Biochemist: The target is a phage protein from Bacillales.

Target sequence: MTQYIYIASPKELSTGSFGLNPVSSEQPNVFETELDFAHLSFEDNYDPKSKSRFSYSPHFSFEFQVACSFNFLHLKNGLKGNATDDKCMALLYSYIDEALKSNGFVDYFTCWNGEEELLITNKRSIQWADIKTSYDLVLADREFWEITL

Starting minibinder: PPIKPMTESDREAMEQRHDVRQMFVGVYRVYQEHQQRKAANPGTAVGRESAAILAELLEVLEVLEEMLEAIDEQDAADN

A model of the two together, with the target as the first chain:
């Protein structure tokens, strides 16, 4: 069962893999350490079959959305992350920071696969300036944030 | 116009990409284990066994990369 991170915005969002550090461009699938392989992959809500966008969740109203399979729920209750967790949280922070600088506003949500229609457990409005560290971004299950610059 | 909900086909493609990425993670961890085993056993049968396994694992990693590319190409071609 997969936990997903969803981000929605009134403007386009970046896609692809972030954080991969292979040993060389000639060996793109070989990594010296597990930390070098740690990454986040964001895919968008564009369906090439219908040539249109779909919504990952009825909770979103914005056209542009991305999904990333990443489970950080184990970090919410004071458990300390390992180096891979630290890197992935920093990548997530960077992603949201870049999206906000371009778009000014994002919705930010997490849930288990297949639970995108279930009720939001906690909905908050967040000023980006109030986020001090990457670990401030850890959501509870089905927590939904409206983040603004 | 209202944003349509995610279809079963959309969800299936999303899960296929996730599954392939998880396979990549698993193969890579085995690759690292044999890298370490080879380095710890230079000039021995154990080290040579790990070197042979590393060569096979690199081919598996290439296949997984091709699978991800094929999923992306199929999505683009399915109009």
């Amino acid at each position: 069962m997969t936990q997903y991170i969803y981000i929605a915005s009134p403007k386009e969002l970046s896609t692809g893999s972030f954080g991969l550090n292979p040993v060389s461009s000639e060996q793109p699938n070989v990594f010296e350490t597990e930390l070098d392989f740690a990454h986040l992959s964001f895919e968008d809500n564009y369906d090439p079959k219908s040539k249109s966008r779909f919504s990952y969740s009825p909770h979103f109203s914005f056209e542009f959305q991305v999904a990333c399979s990443f489970n950080f729920l184990h970090l919410k209750n004071g458990l300390k992350g390992n180096a891979t967790d630290d890197k992935c949280m920093a990548l997530l922070y960077s992603y949201i920071d870049e999206a906000l600088k371009s778009n000014g506003f994002v919705d930010y949500f997490t849930c288990w696969n297949g639970e995108e229609e279930l009720l939001i457990t906690n909905k908050r409005s967040i000023q980006w300036a109030d986020i001090k560290t990457s670990y401030d971004l850890v959501l509870a299950d089905r927590e939904f944030w409206e983040i603004t610059l | 116009p209202p944003i349509k909900p995610m279809t079963e086909s959309d969800r299936e493609a999303m899960e296929q990409r996730h599954d392939v990425r998880q396979m990549f993670v698993g193969v890579y961890r085995v690759y690292q284990e044999h890298q370490q085993r080879k380095a710890a056993n230079p000039g021995t049968a154990v080290g040579r066994e790990s070197a042979a396994i590393l060569a096979e694992l690199l081919e598996v990693l290439e296949v997984l990369e091709e699978m991800l590319e094929a999923i992306d190409e199929q999505d683009a071609a399915d109009n």

Structural biologist: All the structures and effects we discuss are computed predictions, not measurements, and real binding may differ.

Biochemist: With binder glutamine 32 changed to leucine, is binding tightened or loosened?

Structural biologist: Seemingly neither, in the prediction. Either side chain, on the binder's first helix, rests against target Thr33 and Glu34, while a few contacts elsewhere drop away. The starting design remains the current lead.

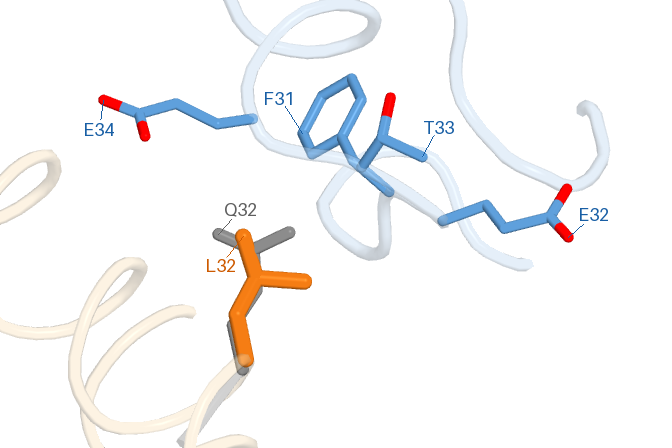
Binder glutamine 32 (old, gray) to leucine (new, orange), with target Phe31, Glu32, Thr33 and Glu34 in blue. The close-ups each come from a single predicted structure, whose polar contacts are dashed; the text goes by what most predictions agree on, which may be fewer bonds.

Biochemist: Does the binder bind better with tyrosine 31 changed to methionine?

Structural biologist: Yes, it is predicted to bind better. On the first helix, Tyr31 lies against target Val30, whereas methionine only grazes target Asn29. No contact is gained elsewhere, so the contacts don't explain the improvement. Met31 is carried forward.

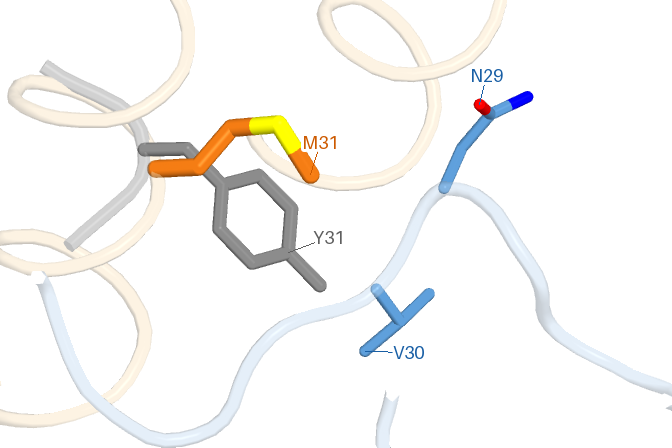
Binder tyrosine 31 to methionine, beside target Asn29 and Val30.

Biochemist: Would swapping the current lead for the arginine 17 to valine variant improve our hit?

Structural biologist: No, that is a predicted setback. Binder Arg17, on the first helix, forms a salt bridge with target Glu43. Short, uncharged valine hardly reaches that residue, so losing the charge pair is the likely cost. Arg17 stays.

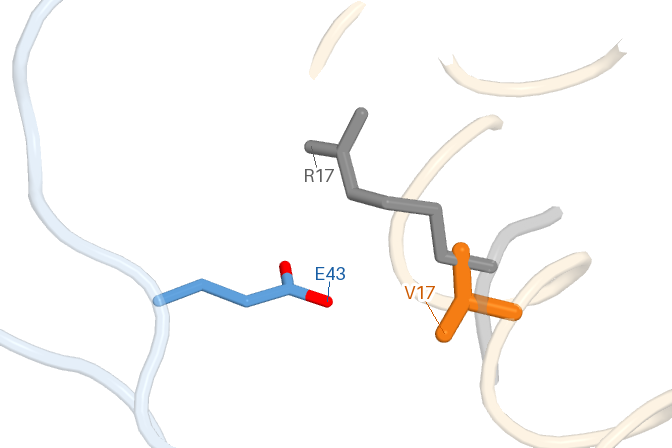
Binder arginine 17 to valine, with target Glu43.

Biochemist: Is the combination of arginine 11 to histidine, glutamate 15 to tryptophan and methionine 31 to tyrosine neutral for binding?

Structural biologist: No, it is predicted to be highly detrimental, and none of it is kept. In the current lead's first helix, Arg11 forms a salt bridge with target Glu116 and a hydrogen bond with Asn113, while binder Glu15 hydrogen-bonds to target Thr2 and Tyr4. The variant cannot be placed reliably on the target. The starting design docks with Tyr31, so disrupting this polar network probably contributes, though I can't separate histidine's shorter reach from tryptophan's bulk.

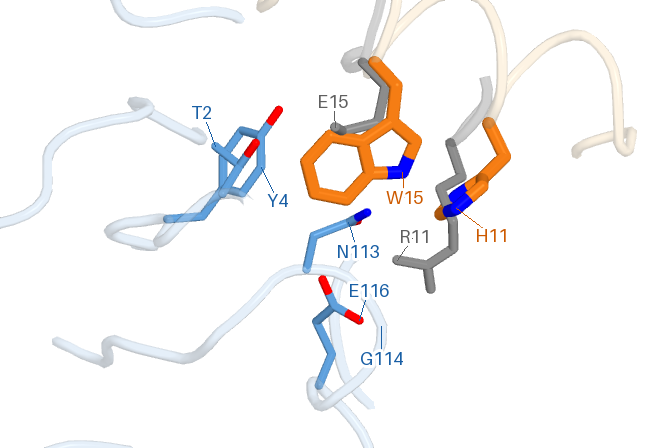
Binder arginine 11 to histidine and glutamate 15 to tryptophan, overlaid on the earlier pose near target Thr2, Tyr4, Asn113 and Glu116.

Biochemist: After aspartate 10 to serine, methionine 14 to histidine and methionine 31 to arginine, does the binder bind more or less avidly?

Structural biologist: Far less avidly, the prediction suggests, so the current lead stands. On its first helix, Asp10 touches target Phe54, and binder Met14 nestles against target Tyr4 and Tyr56. The variant has no dependable binding position. A rigid, polar histidine might fit poorly against those tyrosines, but any of the three substitutions could contribute.

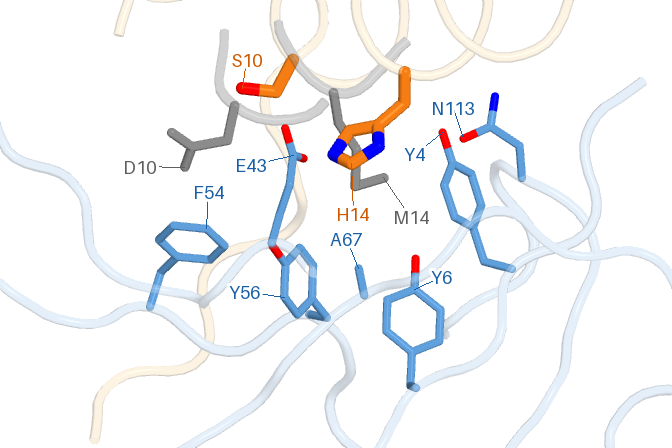
Binder methionine 14 to histidine and aspartate 10 to serine, near target Tyr4, Phe54 and Tyr56.

Biochemist: Would methionine 14 to leucine alone leave it binding any differently from the current lead?

Structural biologist: Yes, much more weakly, as modelled. Methionine's packing against target Tyr4 and Tyr56 gives way to an arrangement too uncertain to interpret. Leucine is also hydrophobic, so I suspect shape matters: a shorter, branched side chain may not fit where a long, flexible one does. Met14 stays.

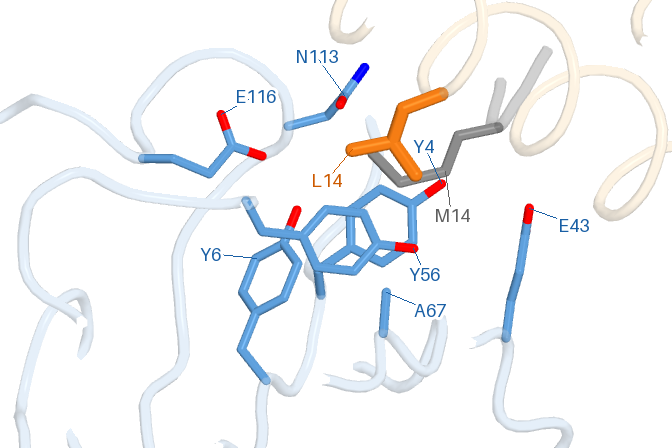
Binder methionine 14 to leucine, among target Tyr4, Tyr6 and Tyr56.

Biochemist: With isoleucine 3 to histidine, lysine 4 to arginine and aspartate 10 to arginine, is binding tightened or loosened?

Structural biologist: Greatly tightened, by the look of the prediction. Binder Asp10 puts a negative charge near target Asp47. Arginine replaces that likely repulsion with a salt bridge and also hydrogen-bonds to the backbone of target Tyr46.

In the binder's opening loop, Arg4 keeps lysine's links to target Asp47 and Ser50 and adds a hydrogen bond to Ser52. Binder His3 gains hydrogen bonds with target Ser55 and Glu63. Elsewhere, binder Arg21 loses its salt bridge to target Glu43 but gains a hydrogen bond to Ser41. The charge reversal is an appealing explanation, although this design doesn't isolate it. All three substitutions enter the current lead.

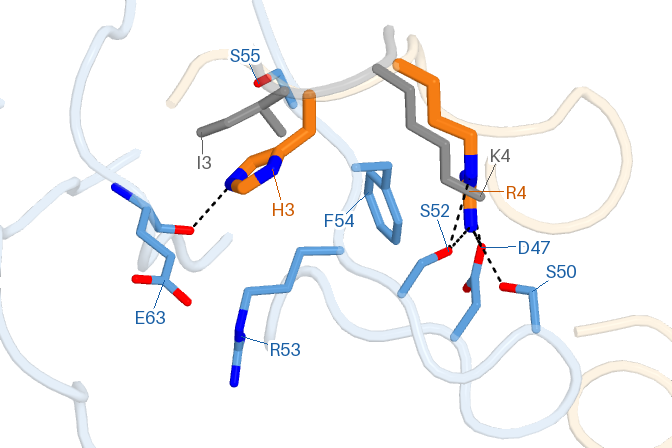
Binder lysine 4 to arginine and isoleucine 3 to histidine, with target Asp47, Ser50, Ser52, Phe54, Ser55 and Glu63.

Biochemist: Does it bind better with arginine 29 changed to histidine?

Structural biologist: No, predicted binding is about the same. This first-helix position trades a salt bridge with target Glu34 for a hydrogen bond to the same residue, which may be an adequate replacement. Contacts also shuffle along the binder's opening loop. Arg29 is retained.

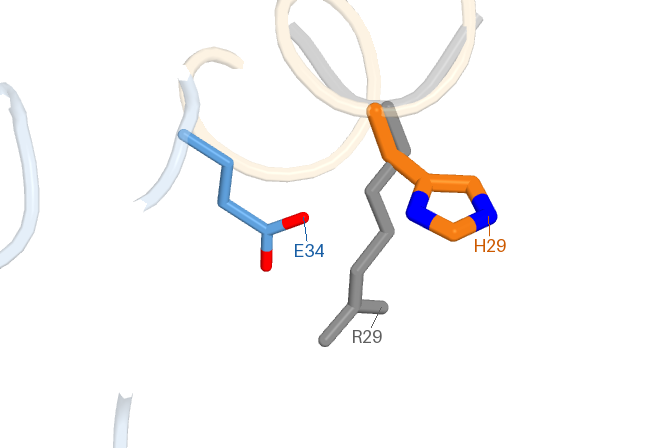
Binder arginine 29 to histidine, beside target Glu34.

Biochemist: Would a design with histidine 3 to isoleucine, methionine 14 to arginine and alanine 77 to leucine improve on the current lead?

Structural biologist: No, it is computed to be a lateral change. Binder Ile3 lacks histidine's hydrogen bonds. Binder Arg14 loses contact with target Tyr56, but hydrogen-bonds to target Tyr4, Tyr6 and Asn113 and pairs with Glu116. Position 77, on the binder's second helix, keeps its backbone hydrogen bond to target Lys49. Gains and losses may cancel, and the current lead is unchanged.

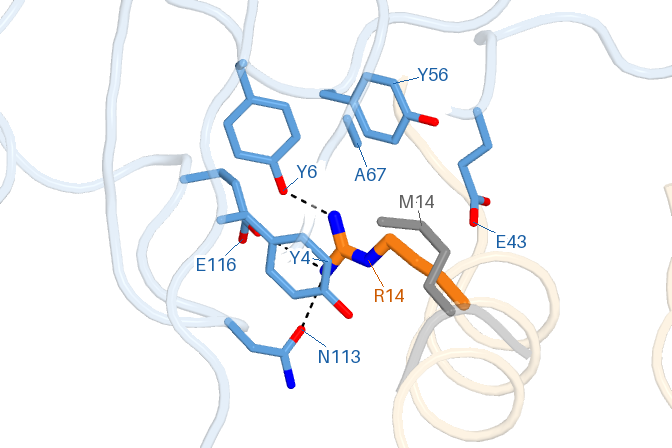
Binder methionine 14 to arginine, with target Tyr4, Tyr6, Tyr56, Asn113 and Glu116.

Biochemist: Is glutamine 32 to leucine a neutral substitution when made in the current lead?

Structural biologist: No, here it is predicted to be beneficial, and it is carried forward. Binder Gln32 touches target Thr33 and hydrogen-bonds to the backbone of Glu34. Leucine gives up that bond but lies across target Glu32, Thr33, Glu34 and Phe37. In the starting design, the same substitution makes narrower contact and brings no gain. The intervening substitutions may let the helix sit so that leucine reaches the aromatic ring, which would make its value depend on the rest of the binder.

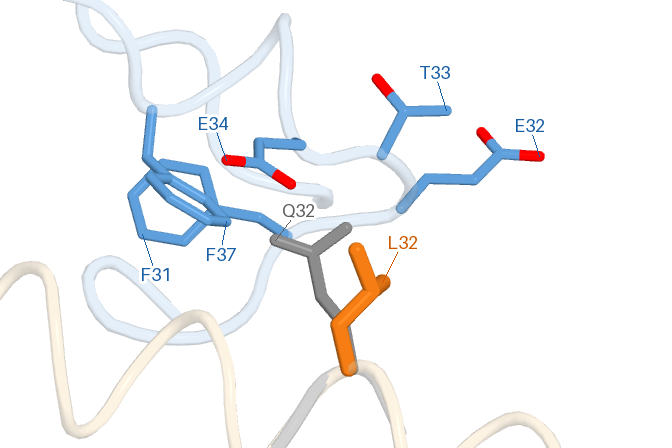
Binder glutamine 32 to leucine, with the old binder overlaid on the new pose, near target Glu32, Thr33, Glu34 and Phe37.

Biochemist: After tyrosine 28 to glutamate, does the binder hold on more or less avidly?

Structural biologist: Much less avidly, according to the prediction. Binder Tyr28, on the first helix, hydrogen-bonds to target Asn29 and sits against target Phe31 and Phe37. With glutamate, no trustworthy bound arrangement emerges. Removing a ring and putting a charge beside two phenylalanines probably spoils a hydrophobic patch. Tyr28 stays.

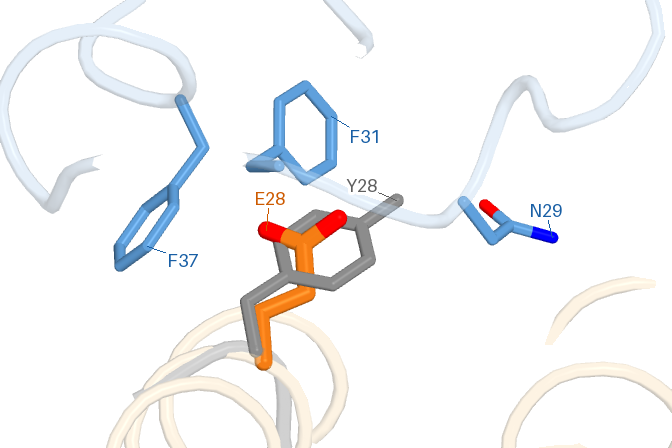
Binder tyrosine 28 to glutamate, overlaid on the earlier pose, with target Asn29, Phe31 and Phe37.

Biochemist: Would methionine 14 to arginine, on its own, make it bind any differently?

Structural biologist: No, essentially no differently, as modelled. Arginine again loses target Tyr56, keeps packing against Tyr4, hydrogen-bonds to Tyr4, Tyr6 and Asn113, and forms a salt bridge with Glu116. Set beside the leucine result, this suggests that a long, flexible side chain matters more here than hydrophobicity alone. The current lead keeps Met14.

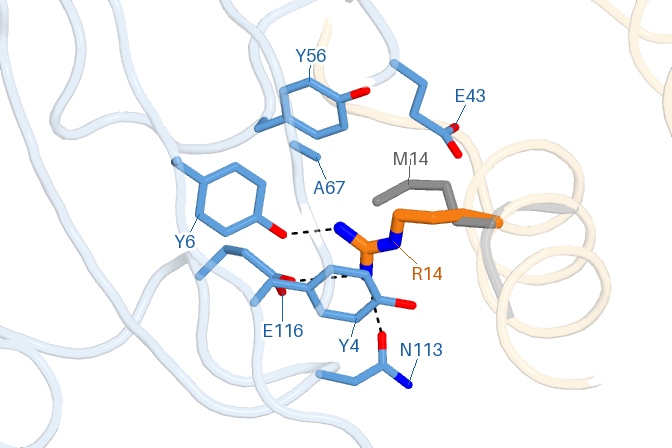
Binder methionine 14 to arginine, among target Tyr4, Tyr6, Glu43, Tyr56, Asn113 and Glu116.

Biochemist: With alanine 76 changed to glutamate, is binding tightened or loosened?

Structural biologist: Neither, judging by the prediction. Near the end of the binder's second helix, Ala76 just brushes target Pro48 and Lys49. Glutamate leans on that proline but forms no salt bridge with the lysine, so it seems to add little. Ala76 stays.

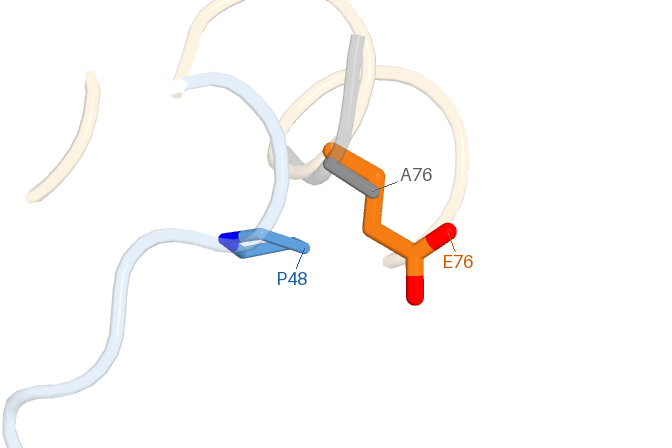
Binder alanine 76 to glutamate, beside target Pro48.

Biochemist: Does it bind better with glutamate 59 to arginine, valine 60 to isoleucine and aspartate 78 to asparagine?

Structural biologist: No, binding is expected to be about the same. All three lie on the binder's second helix. Before and after, positions 59 and 60 make no consistent contact with the target, and position 78 only skims target Lys49. That probably explains the indifference, and none is adopted.

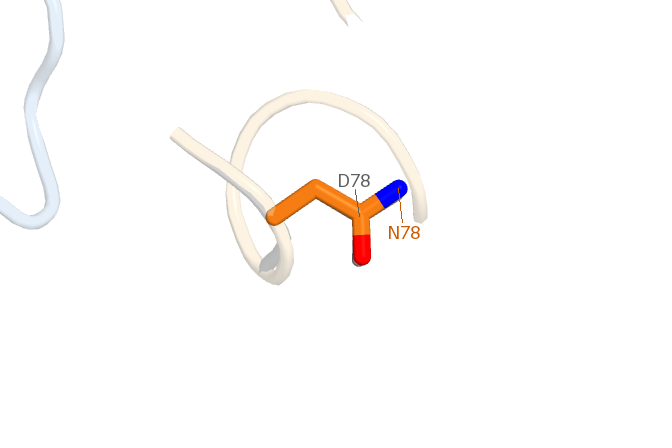
Binder aspartate 78 to asparagine, with no target residue close enough to be drawn.

Biochemist: Would replacing the current lead with the arginine 21 to serine variant improve our hit?

Structural biologist: No, it is a large predicted setback. Binder Arg21, midway along the first helix, presses against target Ser41, whereas little serine scarcely reaches target His39. Binder Arg11 also loses its packing against target Asn113, and binder Gln35 its hydrogen bond to the backbone of target Phe31. The long arginine may help seat the helix, though these modest contacts don't fully explain so large a drop. Arg21 stays.

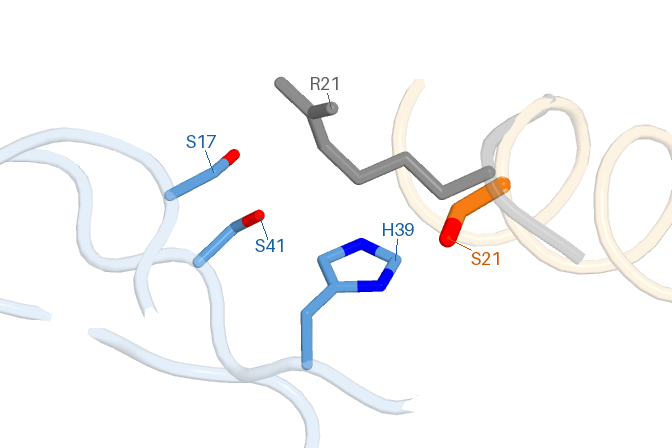
Binder arginine 21 to serine, with target Ser17, His39 and Ser41.

Biochemist: Is phenylalanine 24 to methionine neutral as far as binding goes?

Structural biologist: Yes, neutral in the prediction. In the current lead, this first-helix residue no longer rests on target Phe37 and makes only glancing contact with target Asn29. Methionine does the same, so there seems little to gain or lose. Phe24 remains.

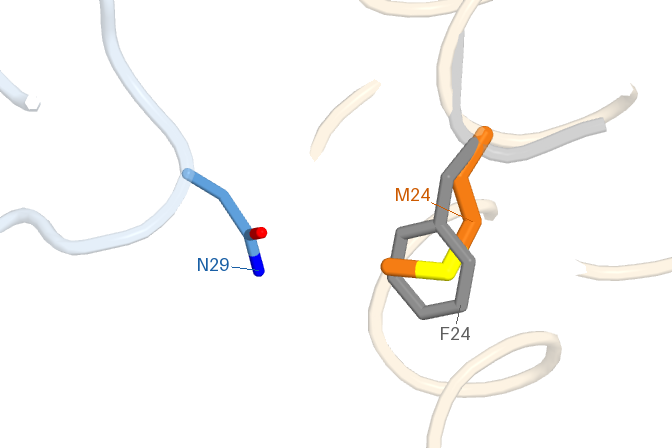
Binder phenylalanine 24 to methionine, near target Asn29.

Biochemist: After glutamate 65 to methionine, does it bind more or less avidly?

Structural biologist: Less avidly, the prediction suggests. Binder Glu65 reaches from the second helix to hydrogen-bond with target Asn29, while methionine merely touches that residue. Contacts elsewhere are both gained and lost, but removing a good hydrogen-bond acceptor for the amide is a plausible cause. Glu65 stays.

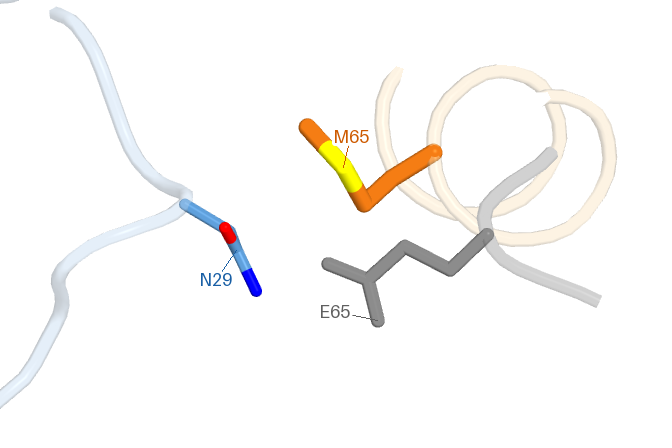
Binder glutamate 65 to methionine, beside target Asn29.

Biochemist: Which design is best overall?

Structural biologist: The one carrying isoleucine 3 to histidine, lysine 4 to arginine, aspartate 10 to arginine, tyrosine 31 to methionine and glutamine 32 to leucine. It is predicted to bind far better than the start, with a confidently modelled interface.

Its sequence: PPHRPMTESRREAMEQRHDVRQMFVGVYRVMLEHQQRKAANPGTAVGRESAAILAELLEVLEVLEEMLEAIDEQDAADN

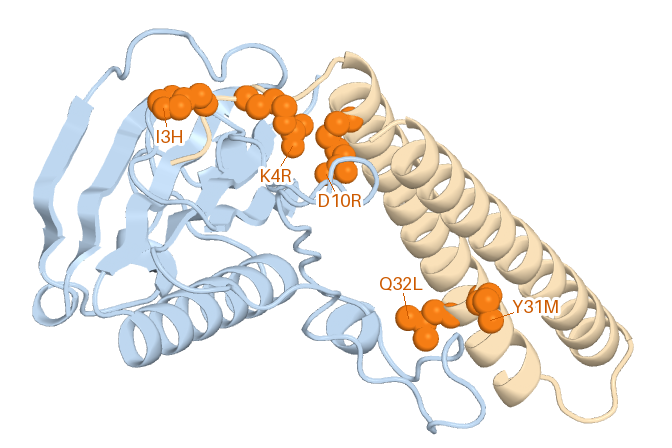
The whole final complex, with the target pale blue, the binder pale orange and the side chains that differ from the start as orange spheres.

Biochemist: So what does this target want from a binder?

Structural biologist: The predictions favor an interface carried by the binder's opening loop and first helix, with positive side chains facing the target's acids. Binder Arg4 and Arg10 meet target Asp47, binder Arg11 meets target Glu116, and binder Arg17 meets target Glu43. Of these, only Arg17 is tested alone.

They also favor well-fitted packing against the target's aromatic rings. That means a long, flexible methionine or arginine at binder position 14 beside target Tyr4, and binder Tyr28 and Leu32 around target Phe37, although leucine's benefit depends on its background. On the binder, they further favor the long Arg21, methionine over tyrosine at 31, and a hydrogen-bond acceptor at 65 for target Asn29.

They argue against leucine at binder position 14, short side chains at 17 or 21, a negative charge at 28 and, less certainly, an acid at 10 or disturbing Arg11 and Glu15 together. The substitutions tried at binder positions 24, 29, 59, 60 and 76 to 78 offer little predicted gain.